Interviewer: A tryptophan on a helix, flanked by nonpolar and acidic side chains, marks this site on a DUF721 domain-containing protein from Actinomycetota. Our binder is a nanobody, and both chains are numbered sequentially, without antibody numbering.

The target is: MNANRGPQRIDASLEKLLGNLNAPSVDVLDVIFRAWGSIVGPDLAEHTRPGSIDGDLLTVTADDPTWAAEFRWLEKEVVARLAEATGSDRIHRLHVRVSRGS

The starting nanobody is: QVQLVESGGGSVQAGGSLRLSCAASGVTISDFLLGWFRQAPGKQREFVAAIDRSGDSTYYADSVKGRFTITRDNAKNTMYLQMDSLKPEDTAVYYCNAKLLRLGAPTADYWGQGTQVTVSS

How do they meet?

Designer: Every structure and binding effect here is a computed prediction, with no laboratory measurement behind it. The nanobody's CDR3 loop lies against target Trp67 and nearby helices. Its framework residues Phe37 and Phe47 touch target Thr66, and its CDR2 residue Arg53 forms a salt bridge with target Glu70. Each variant is compared with the baseline, the best design so far.

Interviewer: What does Leu103Ser in CDR3 do?

Designer: It ranks far worse. The leucine rests against target Val40, Leu74, Glu77, Val78 and Arg81, with a backbone hydrogen bond to Arg81. With serine, no reliable complex emerges, probably because a small polar side chain cannot cover that largely greasy patch.

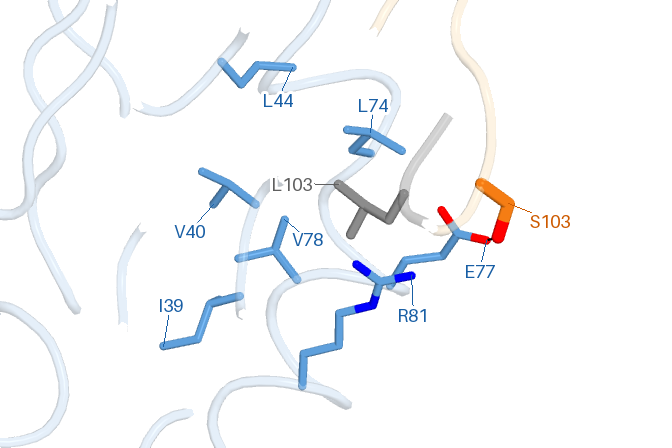
Leu103Ser near target Val40, Leu74 and Val78, with the old side chain gray, the new one orange and target residues blue. Only one of the repeated predictions is pictured each time, with dashes for its possible hydrogen bonds; the discussion ignores those that don't recur across predictions.

Interviewer: And Leu101Met, Leu103Glu and Gly104Trp, all in CDR3?

Designer: That variant is predicted to bind much worse, with no dependable placement. Leu101 normally contacts target Leu44, Trp67, Glu70 and Leu74, while Gly104 only grazes Arg81. Glutamate at 103 would bring charge onto nonpolar surface beside target Glu77, though any of the swaps could contribute.

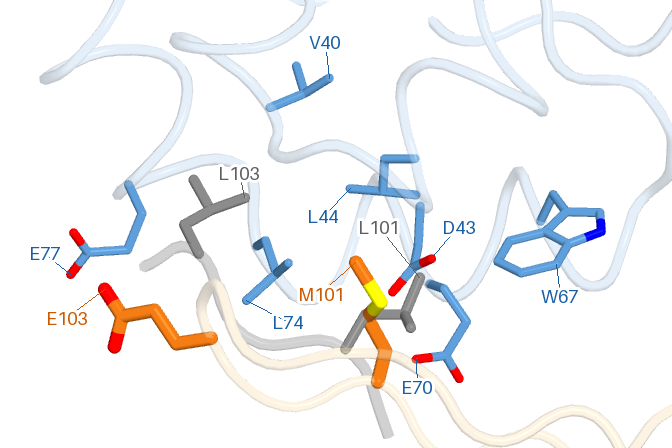
Leu101Met and Leu103Glu near target Leu44, Trp67, Leu74 and Glu77.

Interviewer: How about Leu33Asn in CDR1?

Designer: It is computed to be strongly unfavorable. Leu33 lies against target Thr66, Ala69 and Glu70, and with asparagine the docking becomes uncertain. The amide is probably a poor substitute for leucine's nonpolar packing.

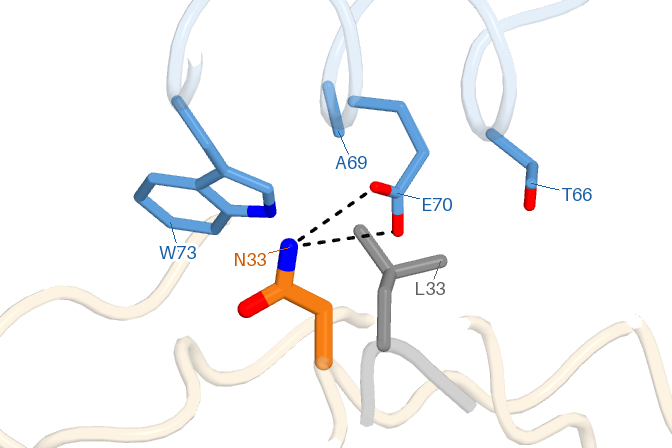
Leu33Asn near target Thr66, Ala69 and Glu70.

Interviewer: Asp56Gly in CDR2, with Leu100Pro and Gly104Asp in CDR3?

Designer: Together they rank far worse. Asp56 has no consistent target contact, and Leu100 and Gly104 merely brush target Glu70 and Arg81, so contacts don't explain why no clear pose remains. Adding proline and removing a glycine could reshape CDR3.

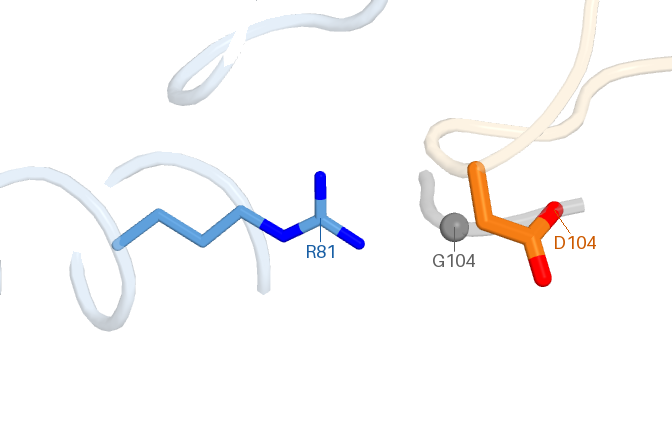
Gly104Asp beside target Arg81.

Interviewer: What about Ala50Ile in CDR2?

Designer: It is predicted to weaken binding sharply. The alanine scarcely reaches target Thr66, and isoleucine gives no trustworthy pose. Its branch close to the backbone may fit badly here, but the contacts leave the cause open.

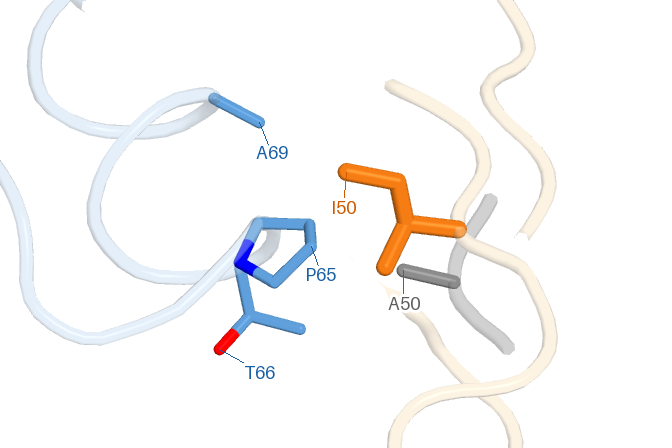
Ala50Ile near target Pro65, Thr66 and Ala69.

Interviewer: Take Asn97Thr, Thr107Trp and Asp109Leu in CDR3.

Designer: The set is computed to be highly unfavorable. In the baseline, Asn97 skims target Thr66, Thr107 hydrogen-bonds to Asp43, and Asp109 leans on Trp67. The variant has no convincing pose. Trading a small hydroxyl side chain for a bulky ring may disrupt the Asp43 contact, though that swap isn't isolated.

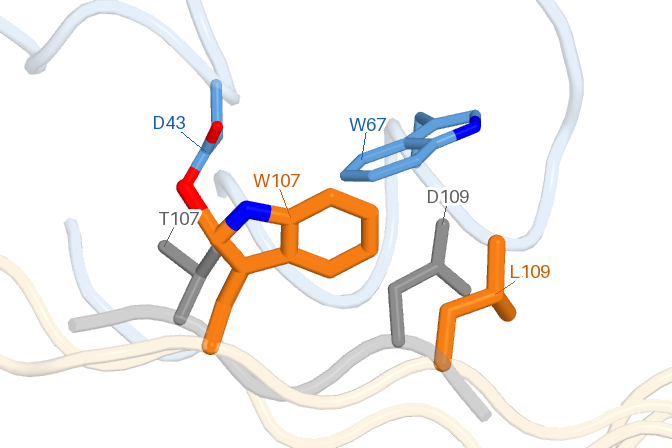
Thr107Trp and Asp109Leu near target Asp43 and Trp67.

Interviewer: Leu33Phe, Gly104Arg and Thr107Lys?

Designer: This variant ranks far below the baseline and cannot be placed confidently. Lysine could in principle pair with target Asp43, but it is much longer than threonine. Arginine might repel target Arg81, and phenylalanine might crowd Thr66 and Ala69.

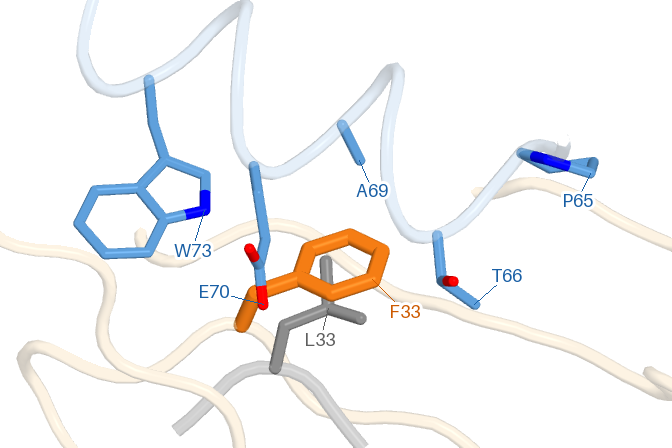
Leu33Phe near target Thr66, Ala69 and Glu70.

Interviewer: What happens with Leu33Asn, Lys99His and Thr107Ser?

Designer: Predicted binding is much worse, and the pose is unresolved. Lys99 in CDR3 hydrogen-bonds to target Thr66 and lies along Trp67, a reach histidine may lack. But Leu33Asn alone already causes a large drop, so this says little about the other swaps.

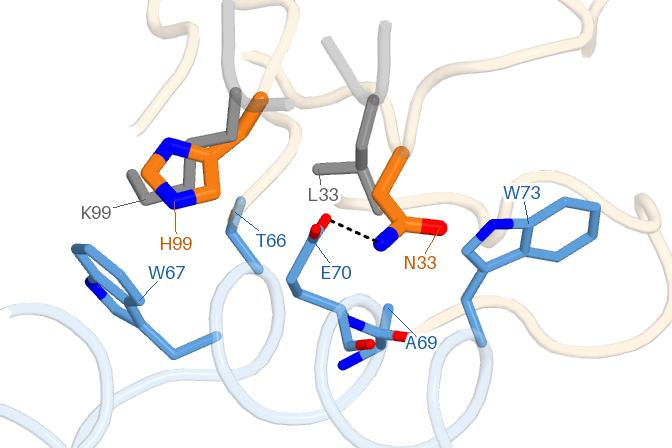
Lys99His and Leu33Asn near target Thr66, Trp67 and Glu70.

Interviewer: And Thr107Ser alone?

Designer: It ranks better and becomes the baseline. Serine keeps threonine's hydrogen bond and packing with target Asp43, and adds a backbone hydrogen bond to it. Dropping the methyl group may let the loop settle more comfortably, although the extra bond isn't seen consistently.

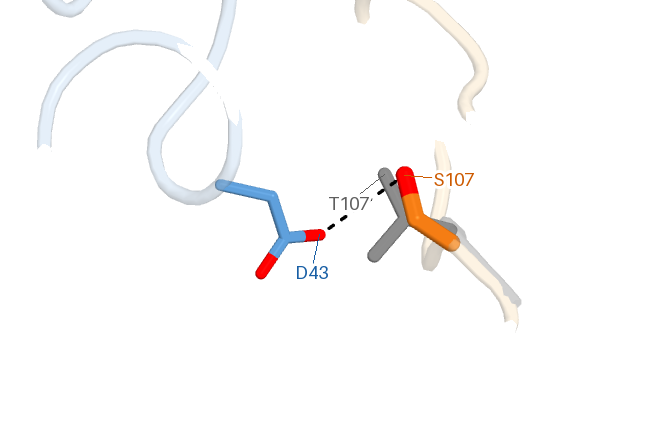
Thr107Ser beside target Asp43.

Interviewer: From there, Tyr59Ile in CDR2, with Lys99Ile and Leu103Lys?

Designer: They are predicted to weaken binding greatly, leaving no credible pose. Tyr59 normally covers target Pro65 and Ala69. Isoleucine at 99 cannot make lysine's side-chain hydrogen bond to Thr66, and lysine at 103 brings charge toward target Val40 and Leu74. Any of these could matter.

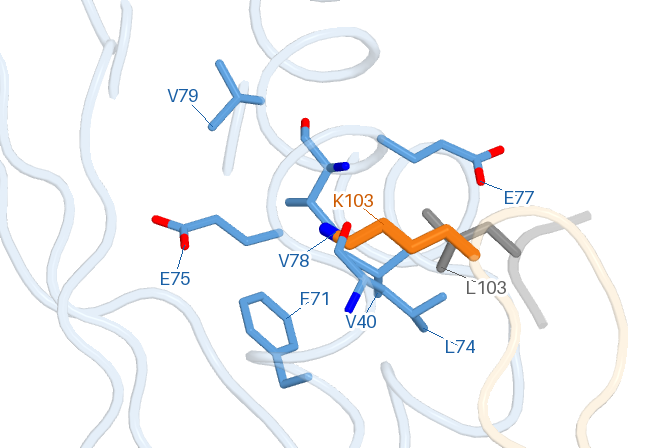
Leu103Lys near target Val40, Leu74 and Val78, with the variant overlaid on the earlier design's pose.

Interviewer: Tyr59Lys, Leu103Phe and Gly104Ser?

Designer: That combination ranks far worse, with the nanobody's position undetermined. Phenylalanine is nonpolar, but its flat ring may not fit where leucine meets target Leu74 and Val78. Losing the ring over target Pro65, or the flexible glycine, could equally be responsible.

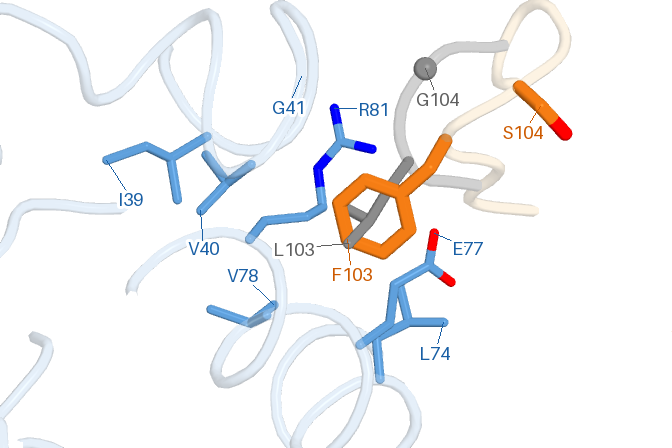
Leu103Phe and Gly104Ser near target Val40, Leu74, Val78 and Arg81.

Interviewer: What about Ala50Phe, Tyr59Phe and Leu101Ile?

Designer: This variant is predicted to bind better, and all three swaps join the baseline. Phe50 spreads over target Pro65, Thr66 and Ala69, a surface alanine hardly reaches. Phe59 keeps Pro65 but gives up Ala69. Ile101 retains leucine's contacts, including the backbone hydrogen bond to target Glu70, and adds Asp43 and Leu74 relative to the preceding baseline. Meanwhile the nanobody's Leu33 loses Glu70. Fuller nonpolar packing plausibly explains the gain, but no single swap can take the credit.

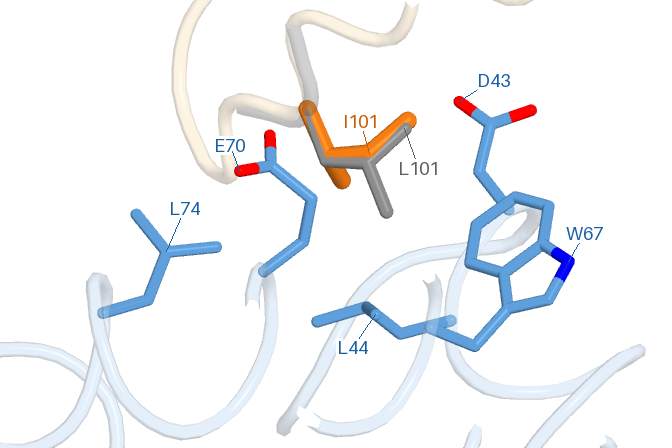
Leu101Ile among target Asp43, Leu44, Trp67, Glu70 and Leu74.

Interviewer: How do Leu33Met, Lys99Val and Ser107Phe fare?

Designer: They are computed to be very unfavorable, and no firm pose emerges. Valine and phenylalanine cannot supply the side-chain hydrogen bonds to target Thr66 and Asp43, which may be the cost. Methionine's effect beside target Ala69 can't be separated out.

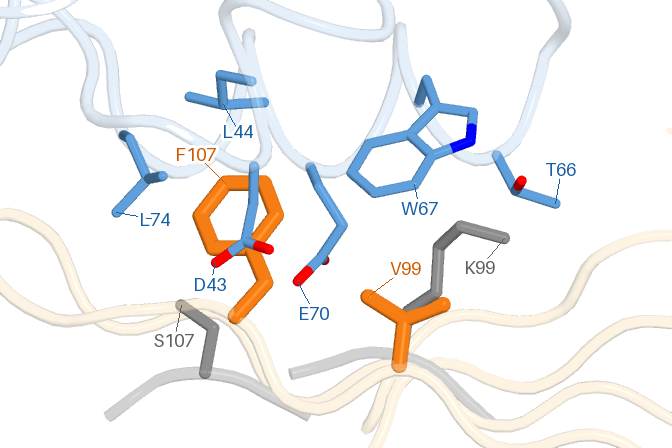
Ser107Phe and Lys99Val near target Asp43, Thr66 and Trp67, with the variant overlaid on the earlier design's pose.

Interviewer: Phe32Tyr in CDR1, with Phe50Ala and Ile101Phe?

Designer: The variant ranks much worse, though it still docks. Position 32 has no stable target contact either way. Ala50 gives up target Pro65 and Ala69 and just grazes Thr66, while Phe59 regains Ala69. Phe101 keeps the backbone bond to Glu70 but loses target Leu44 and Leu74. Thinner packing at both 50 and 101 is the likely reason.

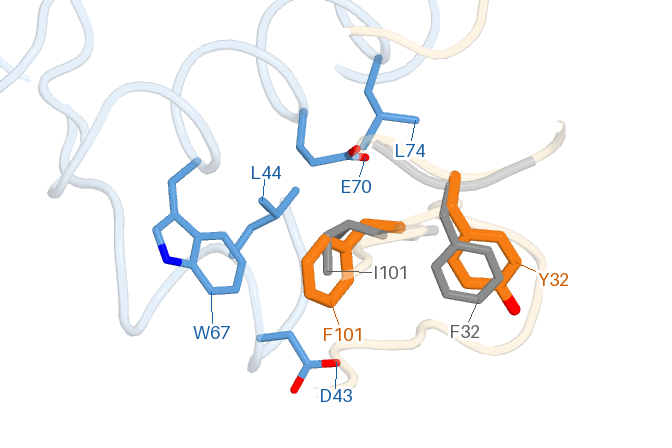
Ile101Phe and Phe32Tyr, with target Leu44, Trp67, Glu70 and Leu74.

Interviewer: Ile101Phe with Leu103Pro and Gly104Lys?

Designer: Binding is predicted to be far worse, with no reliable arrangement. The swaps alter the stretch of CDR3 that covers target Val40, Leu44 and Leu74. Proline may distort the backbone that bonds to target Arg81, and lysine adds a like charge nearby.

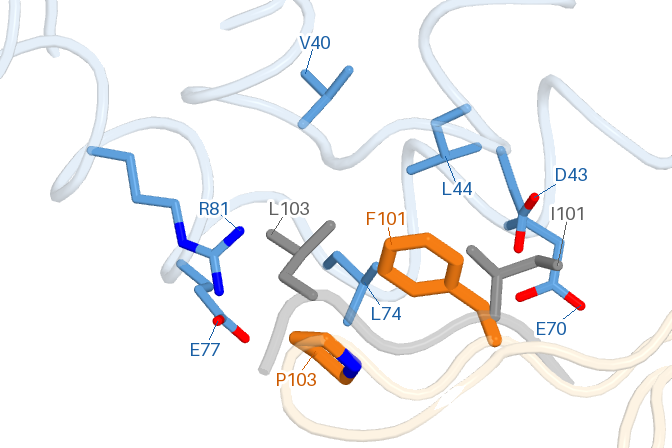
Ile101Phe and Leu103Pro near target Val40, Leu44, Leu74 and Arg81.

Interviewer: Leu33Phe, Phe59Val and Ile101Thr?

Designer: These rank far worse too, and the docking is uncertain. Threonine puts a hydroxyl where isoleucine meets target Leu44 and Trp67, valine may fall short of Pro65, and phenylalanine adds bulk beside Thr66. Their shares can't be told apart.

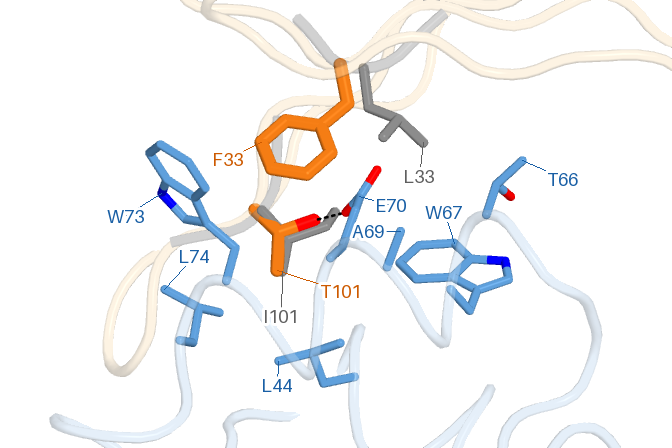
Ile101Thr and Leu33Phe near target Leu44, Thr66, Trp67 and Ala69.

Interviewer: What does Ser107Arg do?

Designer: It is predicted to weaken binding severely. Serine hydrogen-bonds to target Asp43, whereas arginine yields no dependable complex despite its complementary charge. The position seems to need a short side chain, which also fits the variants carrying lysine, tryptophan or phenylalanine there.

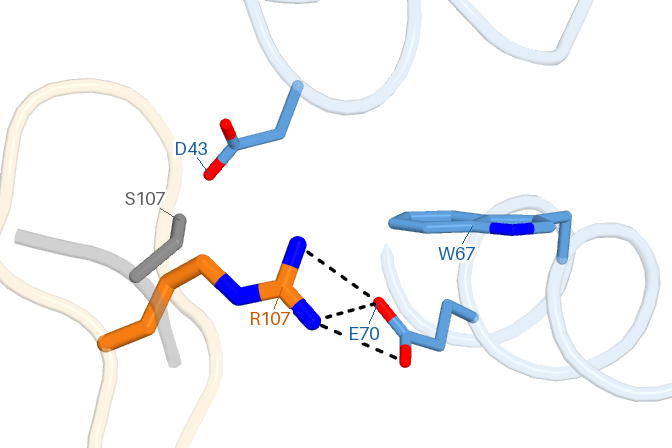
Ser107Arg near target Asp43, Trp67 and Glu70.

Interviewer: And Leu33Asn on this baseline?

Designer: It ranks worse, a milder drop than on the starting design, and a pose survives. Asparagine gains a hydrogen bond to target Glu70 but loses leucine's packing on Thr66 and Ala69. The nanobody's Phe50 also loses Pro65, and Ser107 its bond to Asp43. The new polar contact apparently doesn't repay those losses.

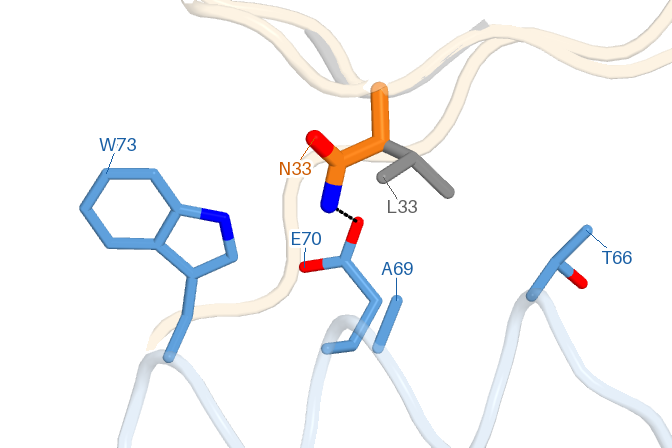
Leu33Asn beside target Thr66, Ala69, Glu70 and Trp73.

Interviewer: Which design comes out best overall?

Designer: The one carrying Ala50Phe, Tyr59Phe, Leu101Ile and Thr107Ser. It ranks far better than the start, and its interface is predicted with confidence.

Its sequence is: QVQLVESGGGSVQAGGSLRLSCAASGVTISDFLLGWFRQAPGKQREFVAFIDRSGDSTFYADSVKGRFTITRDNAKNTMYLQMDSLKPEDTAVYYCNAKLIRLGAPSADYWGQGTQVTVSS

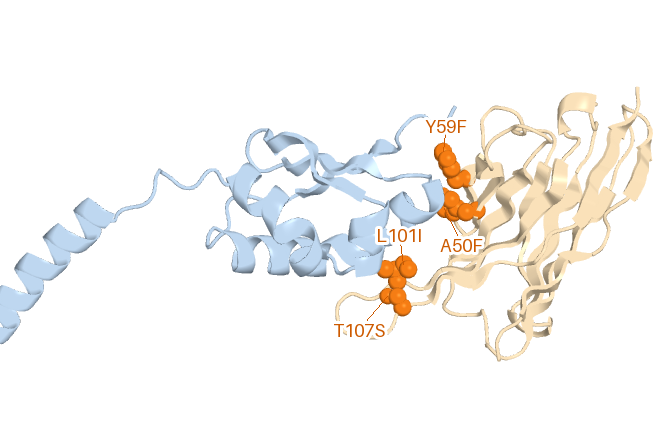
The whole final complex, with the target pale blue, the nanobody pale orange and side chains that differ from the start as orange spheres.

Interviewer: So what does this target want from a binder?

Designer: The predictions favor aliphatic side chains on CDR3: isoleucine or leucine at 101 against target Leu44 and Trp67, and leucine at 103 against Val40, Leu74 and Val78. They favor nonpolar cover over target Pro65, Thr66 and Ala69, supplied by Leu33 and the phenylalanines at 37, 47, 50 and 59, though the swaps at 50, 59 and 101 are supported only as a group. Position 107 suits a small hydroxyl facing target Asp43, preferably serine. The best design also keeps Lys99 bonded to target Thr66, Arg53 paired with Glu70 and Asp109 against Trp67, none of which is varied alone.

The clearest things to avoid are serine at 103, asparagine at 33, isoleucine at 50 and arginine at 107. Variants replacing Lys99 or Gly104, or putting rings at 33, 101, 103 or 107, also rank poorly, though always in combination with other swaps.